Q: The target is a DUF4143 domain-containing protein from Acinetobacter.

Target sequence: MKTIEELGILFSSHKYRFYNEKDLQLAIEQMFIANEIPYEREVRLSNKDIIDFTVELDVGKVGVELKIDGARNALLRQINRYLSHDSIKALYVVGTPYWVNNIPIQLNNKFIYRHRILVGVF

Starting minibinder sequence: QNEMTNEEFFQVFYDDAMDQIRKKARGDLKKTRAIVADALSDAQTAFGDGFTEEQRWALLGLI

The two are predicted to dock like this:
Amino acid sequence: MKTIEELGILFSSHKYRFYNEKDLQLAIEQMFIANEIPYEREVRLSNKDIIDFTVELDVGKVGVELKIDGARNALLRQINRYLSHDSIKALYVVGTPYWVNNIPIQLNNKFIYRHRILVGVF
Amino acid sequence: QNEMTNEEFFQVFYDDAMDQIRKKARGDLKKTRAIVADALSDAQTAFGDGFTEEQRWALLGLI
């Protein structure tokens, strides 16, 4: 089982080619497969809540949510709903918006980890 | 990174609901009521017993 720290290294060590959020989901899935990370995709937590991935890590089941656009406050509401489910031990947010690193490190007494994908124009 | 206070986190729900009303409802009362109902449901989940009558009234006031 990998740790949260090891997962973060893997997010930062791969280059992701994508044109939309679905392409990013596929690229992240291929990274999980290549690194033998047990995962589920499009996991329904309730009638309202579907999370992009869950992965099995040493701490247990960790949610992974991908964003390429949208508003920070909308994501914070979404994160709080996800973290209200006992099956989810923590959340990893992976995305391109500049505000990804400004998401709080904790909500609902559970940790939130963030990885910003830099999509270069420079 | 810093933790959010309860007041700051409630402001997240209020501001997001207000933004949705402005951008999505655009004067349609039926859509406004639906957006506020969804925000009330999410806030109840977030705060549980800590969701105050003042907070509830503030969200309803967006209608």

A: Every structure and binding outcome discussed here is computed rather than measured.

Q: The first trial is Gln1Asn in the binder. Is it affinity-enhancing, affinity-reducing or affinity-neutral?

A: Affinity-neutral, by prediction. The mutation shortens an amide side chain in the binder's N-terminal loop. Neither version can be placed reliably on the target, and the starting design remains the baseline.

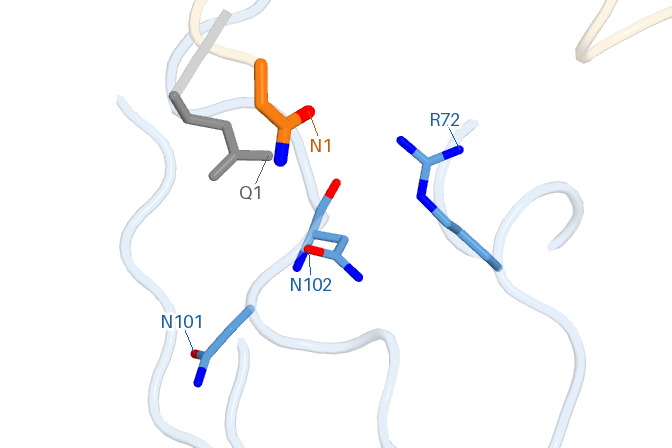
Gln1Asn, with the old binder overlaid on the new pose, showing the old side chain in gray, the new in orange, and target Arg72, Asn101 and Asn102 in blue. The close-ups each come from a single predicted structure, whose polar contacts are dashed; the description keeps to bonds found in a majority of the models.

Q: I need a binder at least as good as the baseline. Does Phe9Ile clear that bar?

A: Yes, it is predicted to match the baseline, though it does not replace it. An aromatic ring in the binder's first helix becomes a branched hydrophobic group, and the binding geometry stays uncertain.

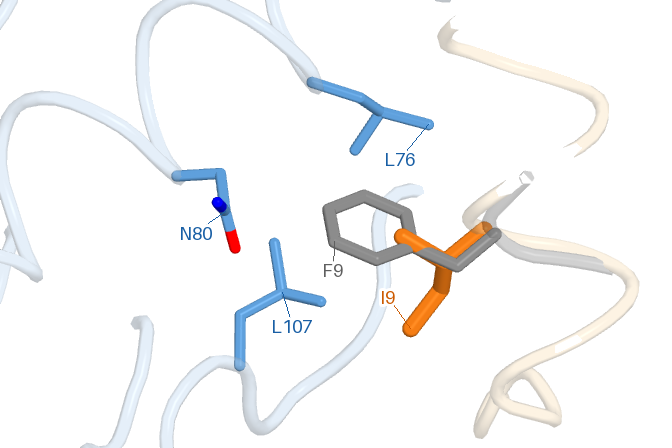
Phe9Ile, shown with target Leu76, Asn80 and Leu107.

Q: Is Asp38Glu a gain-of-affinity mutation?

A: No, it reduces predicted affinity. This position in the binder's second helix keeps its negative charge and gains a methylene. Without a dependable pose for either version, the cause is unclear.

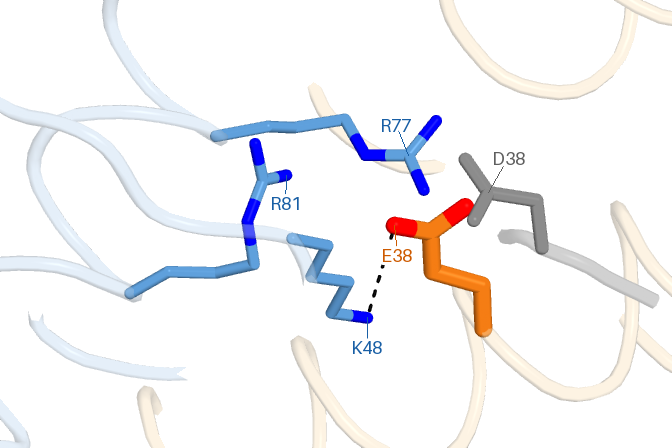
Asp38Glu, shown with target Lys48, Arg77 and Arg81.

Q: Would Val12Ala + Ala39Val be a step backward?

A: Yes, modelled binding worsens. The binder loses bulk in its first helix and gains it in the second. Neither design docks convincingly, and this trial cannot separate the two effects.

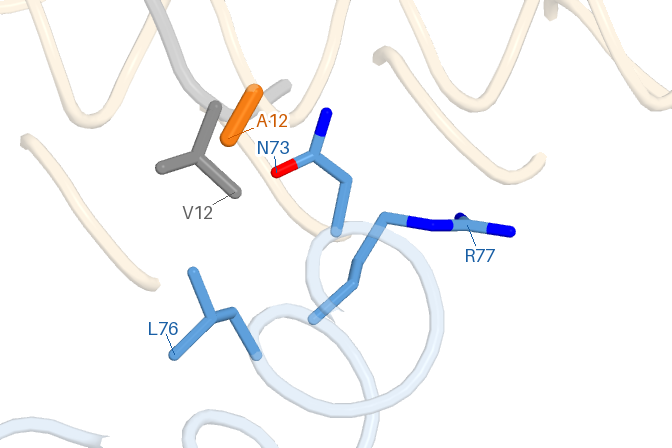
Val12Ala, shown with target Asn73, Leu76 and Arg77.

Q: How would you categorise Phe13Tyr?

A: As affinity-neutral in the predictions. This variant does have a defined pose, in which Tyr13 on the binder's first helix rests against target Arg77 and hydrogen-bonds to target Asn80. Those contacts bring no clear advantage, so the baseline keeps phenylalanine.

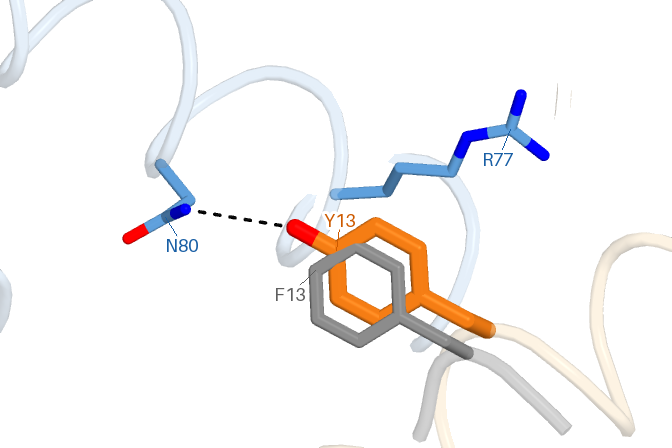
Phe13Tyr, shown with target Arg77 and Asn80.

Q: Does Glu3Ile at least equal the baseline?

A: Yes, and it is predicted to surpass it. The previously uncertain pose becomes defined, although Ile3 in the binder's loop only grazes target Gln106. So light a contact explains little, and removing the negative charge may be part of the benefit. Glu3Ile is carried forward as the new baseline.

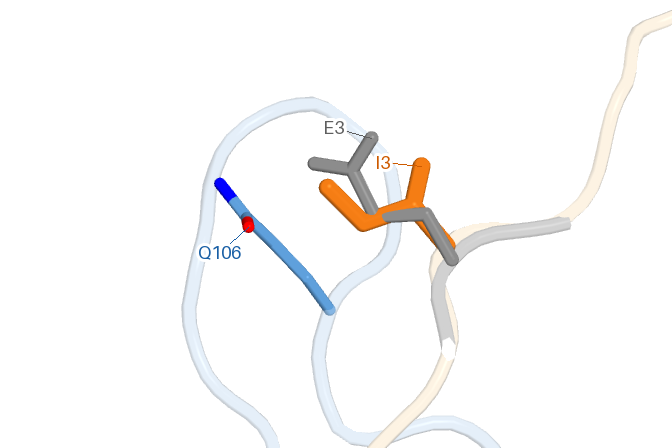
Glu3Ile, shown with target Gln106.

Q: Does Phe9Trp + Val12Ser gain affinity?

A: No, computed affinity falls sharply. In the baseline, binder Phe9 lies against target Asn80 and Leu107, while binder Val12 meets target Asn73 and Leu76. The variant loses its reliable placement. A larger ring could crowd the site, and serine is a poor partner for leucine, but either mutation or both could be responsible.

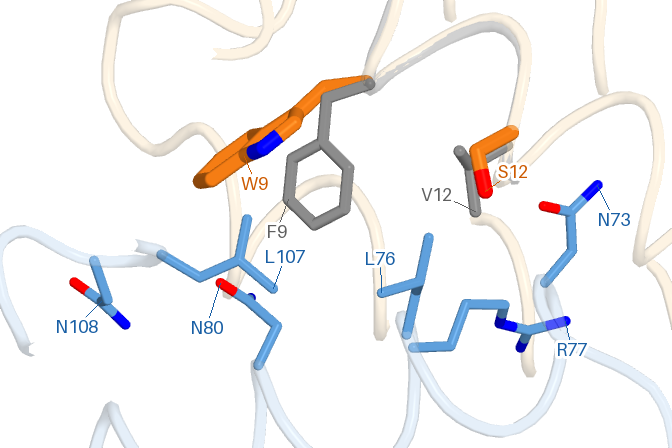
Phe9Trp + Val12Ser overlaid on the earlier pose, with target Asn73, Leu76, Arg77, Asn80, Leu107 and Asn108.

Q: Would Gln1Asn be a step backward on this baseline?

A: No, the prediction is more like standing still. Binder Gln1 only brushes target Ile105 and Arg114, and the shorter asparagine makes no consistent contact. There seems to be little to lose here, and the baseline is unchanged.

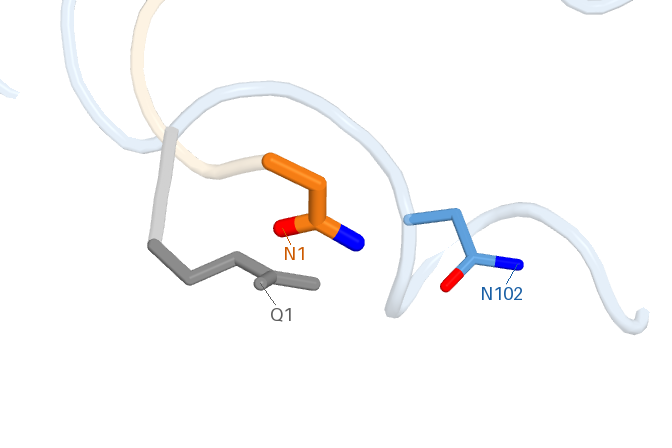
Gln1Asn, with the old binder overlaid on the new pose and target Asn102 drawn.

Q: Which category does Asp16Ala fall into?

A: Affinity-reducing, by a large predicted margin. Asp16, in the binder's first helix, nestles against target Asn73, Ala74 and Arg77 and forms a salt bridge with that arginine. With alanine the pose becomes uncertain, suggesting that the carboxylate helps anchor the helix.

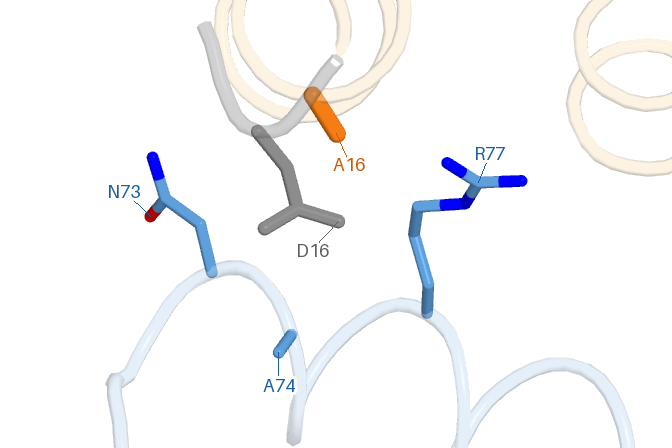
Asp16Ala, shown with target Asn73, Ala74 and Arg77.

Q: Does Val12Ala alone meet the bar set by the baseline?

A: No, its predicted binding falls short. The mutation trims two methyl groups from a side chain that touches target Asn73 and Leu76, and the binder no longer has a clear placement. Alanine is probably too small to cover that patch of target helix.

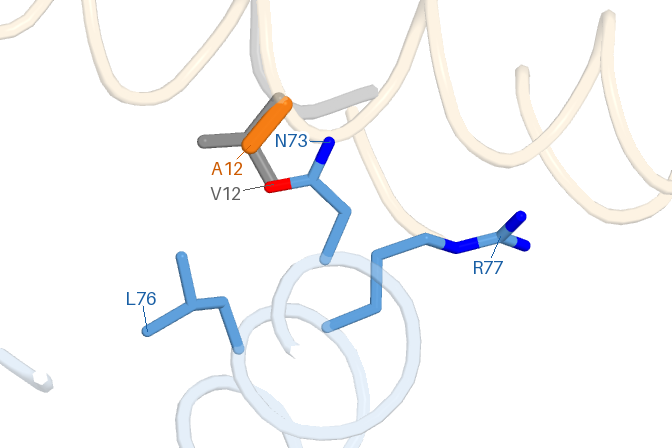
Val12Ala, shown with target Asn73, Leu76 and Arg77.

Q: Is Asp16Asn a gain-of-affinity mutation?

A: No, it greatly reduces expected affinity and leaves the pose unresolved. Asparagine is about the size of aspartate and can still hydrogen-bond, but it cannot form the salt bridge with target Arg77. That points to charge as the important property here.

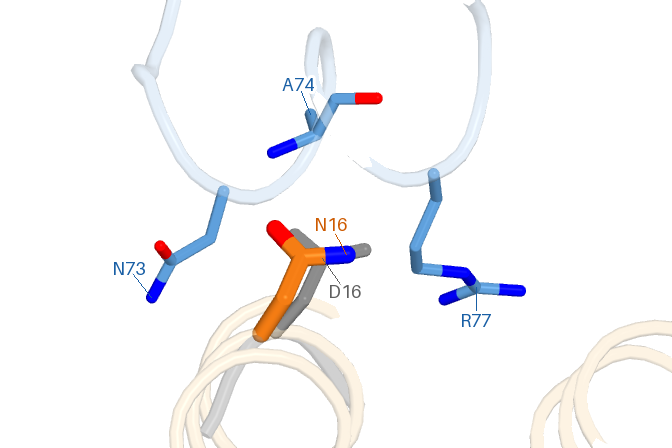
Asp16Asn overlaid on the earlier pose, with target Asn73, Ala74 and Arg77.

Q: Would Asp42Arg set the binder back?

A: Yes, modelled binding becomes far worse. Asp42, in the binder's second helix, forms salt bridges with target Lys48, Arg77 and Arg81 and also leans against Arg81. The arginine variant has no trustworthy pose, plausibly because this positive cluster repels it.

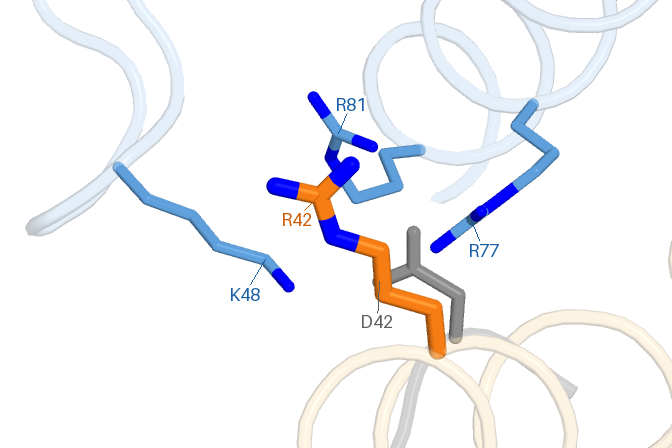
Asp42Arg overlaid on the earlier pose, with target Lys48, Arg77 and Arg81.

Q: Is Val12Ala + Asp15Glu enhancing, reducing or neutral?

A: It is predicted to be affinity-reducing, with uncertain docking. Binder Val12 normally sits against target Asn73 and Leu76, while Asp15 on the same binder helix only skims Asn73. Val12Ala is unfavorable by itself and could account for the loss; the longer acid does not rescue it.

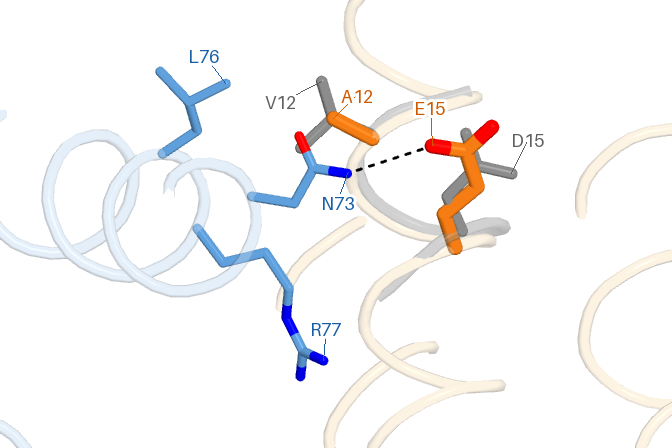
Val12Ala + Asp15Glu, shown with target Asn73, Leu76 and Arg77.

Q: Is Gln1Asn + Asn2Phe at least as good as the baseline?

A: Yes, its predicted binding is better. Binder Asn2 makes only glancing contact with target Pro104, Ile105 and Gln106. Phe2 instead settles against target Ile103 and Pro104, and its backbone hydrogen-bonds to that of Ile105. Binder Asn1 rests on Ile105, which Gln1 only brushes, and binder Ile3 now joins it.

The ring plausibly suits this hydrophobic target loop. Gln1Asn alone is neutral, which points toward Asn2Phe, although the two may cooperate. Both join Glu3Ile in the baseline.

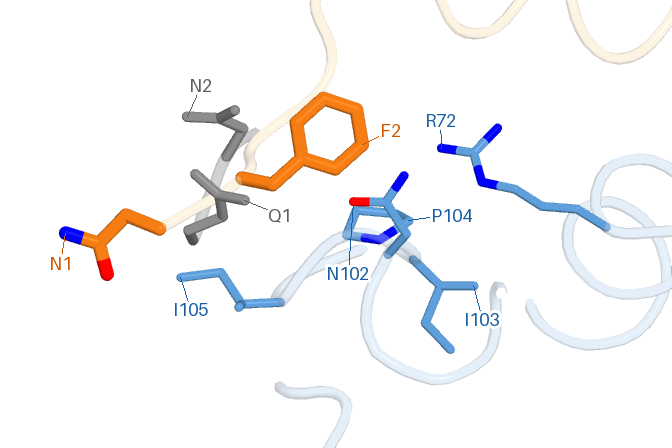
Gln1Asn + Asn2Phe, shown with target Arg72, Asn102, Ile103, Pro104 and Ile105.

Q: Does Asp16Tyr raise affinity?

A: No, predicted affinity drops steeply, and the binder cannot be placed with confidence. A bulky neutral ring replaces the small acid beside target Asn73, Ala74 and Arg77. As with alanine and asparagine, losing the salt bridge is a likely cause.

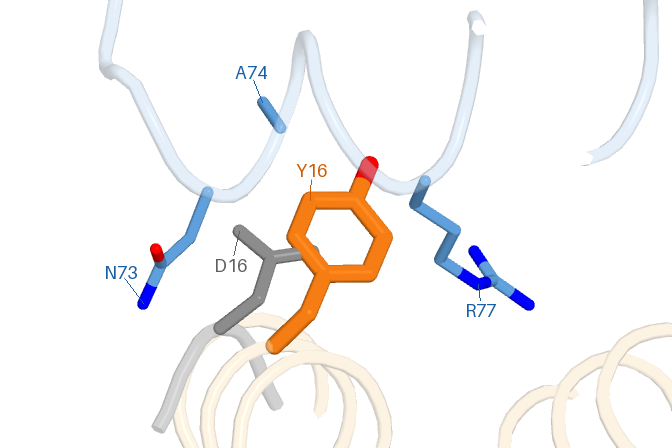
Asp16Tyr, shown with target Asn73, Ala74 and Arg77.

Q: Would Phe13Ile be a step backward?

A: No, it is a large step forward in computed binding. Both side chains lie against target Arg77, so the contact changes are elsewhere. Binder Phe9 gains contact with target Leu76, and binder Asp38 trades its salt bridge with target Arg77 for a backbone hydrogen bond.

Isoleucine may let the helices seat better than phenylalanine or tyrosine does, though the contacts do not fully explain the size of the gain. Phe13Ile enters the baseline.

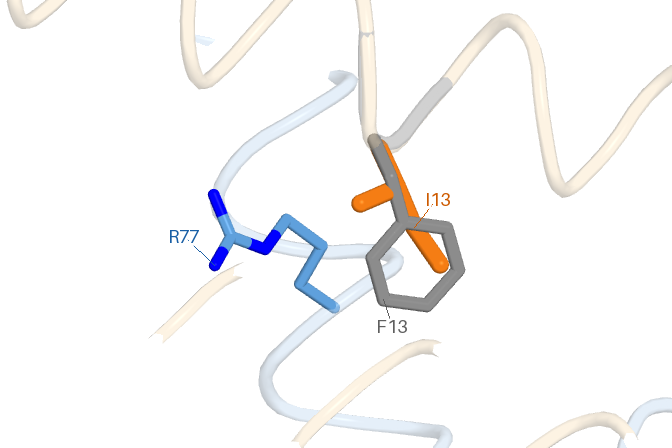
Phe13Ile, shown with target Arg77.

Q: How would you categorise Asp16Ala on this baseline?

A: Affinity-reducing, according to the prediction. Alanine still touches target Asn73 but loses Ala74 and Arg77, including the salt bridge. The backbone hydrogen bond between binder Asp38 and target Arg77 also disappears. The pose survives and the penalty is milder than before, perhaps because the rest of the interface now offers more support.

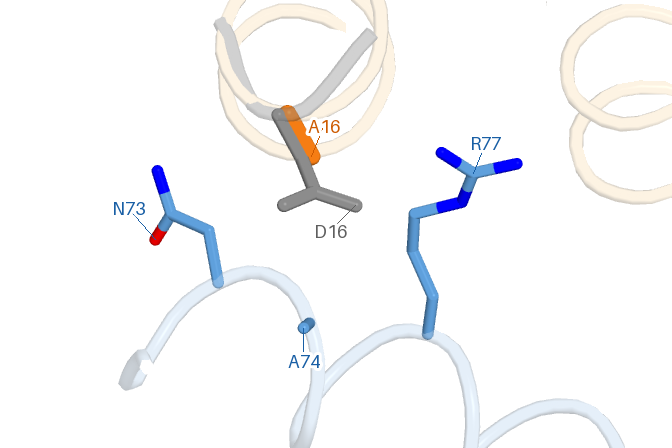
Asp16Ala, shown with target Asn73, Ala74 and Arg77.

Q: Does Val12Leu + Ser41Pro clear the bar?

A: No, it is predicted to fall far short. Binder Leu12 meets target Asn73 and Leu76, as valine does, while position 41 loses only a faint contact with target Lys48. These contacts do not explain the drop. Proline may distort the binder's second helix, or leucine may fit less well, but neither mutation is isolated.

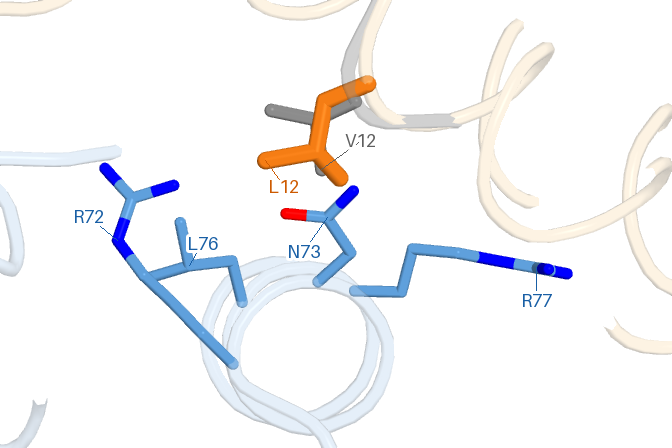
Val12Leu, shown with target Arg72, Asn73, Leu76 and Arg77.

Q: Which design is best overall?

A: The one carrying Gln1Asn + Asn2Phe + Glu3Ile + Phe13Ile. Its predicted binding is far better than the starting design's, and its interface is modelled with confidence.

Final sequence: NFIMTNEEFFQVIYDDAMDQIRKKARGDLKKTRAIVADALSDAQTAFGDGFTEEQRWALLGLI

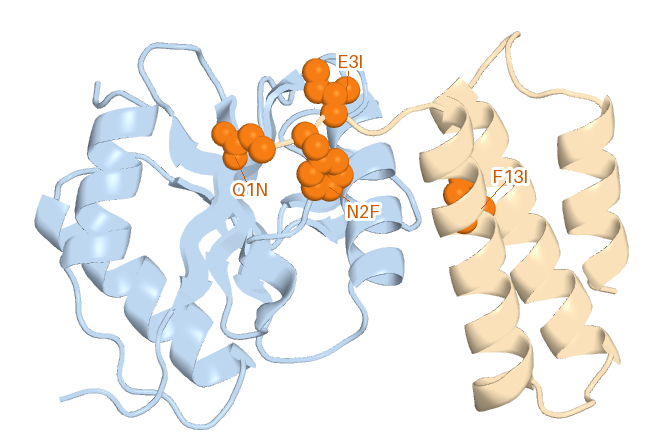
The whole final complex, with the target in pale blue, the binder in pale orange and side chains that differ from the start as orange spheres.

Q: What does this target want from a binder?

A: The predictions favor acidic side chains facing its positive patch: binder Asp16 paired with target Arg77, and binder Asp42 with target Lys48, Arg77 and Arg81. Binder Asp38 adds a backbone hydrogen bond to Arg77.

They also favor hydrophobic cover for the target loop. Binder Phe2 lies along target Asn102, Ile103 and Pro104 and pairs with the Ile105 backbone. Binder Ile3 meets target Ile105, and binder Met4 spans target Leu76 and Pro104. At the tip, binder Asn1 touches target Ile105 and hydrogen-bonds to target Arg114.

Along the binder's first helix, the favored design sets Phe9 against target Leu76, Asn80 and Leu107. Compact, branched side chains suit positions 12 and 13, with valine against target Asn73 and Leu76 and isoleucine against target Arg77.

The predictions argue against removing the charge at binder position 16, reversing it at 42, shrinking Val12 or lengthening Asp38. Phe9Trp + Val12Ser and Val12Leu + Ser41Pro are also best avoided, though that evidence applies only to each pair together.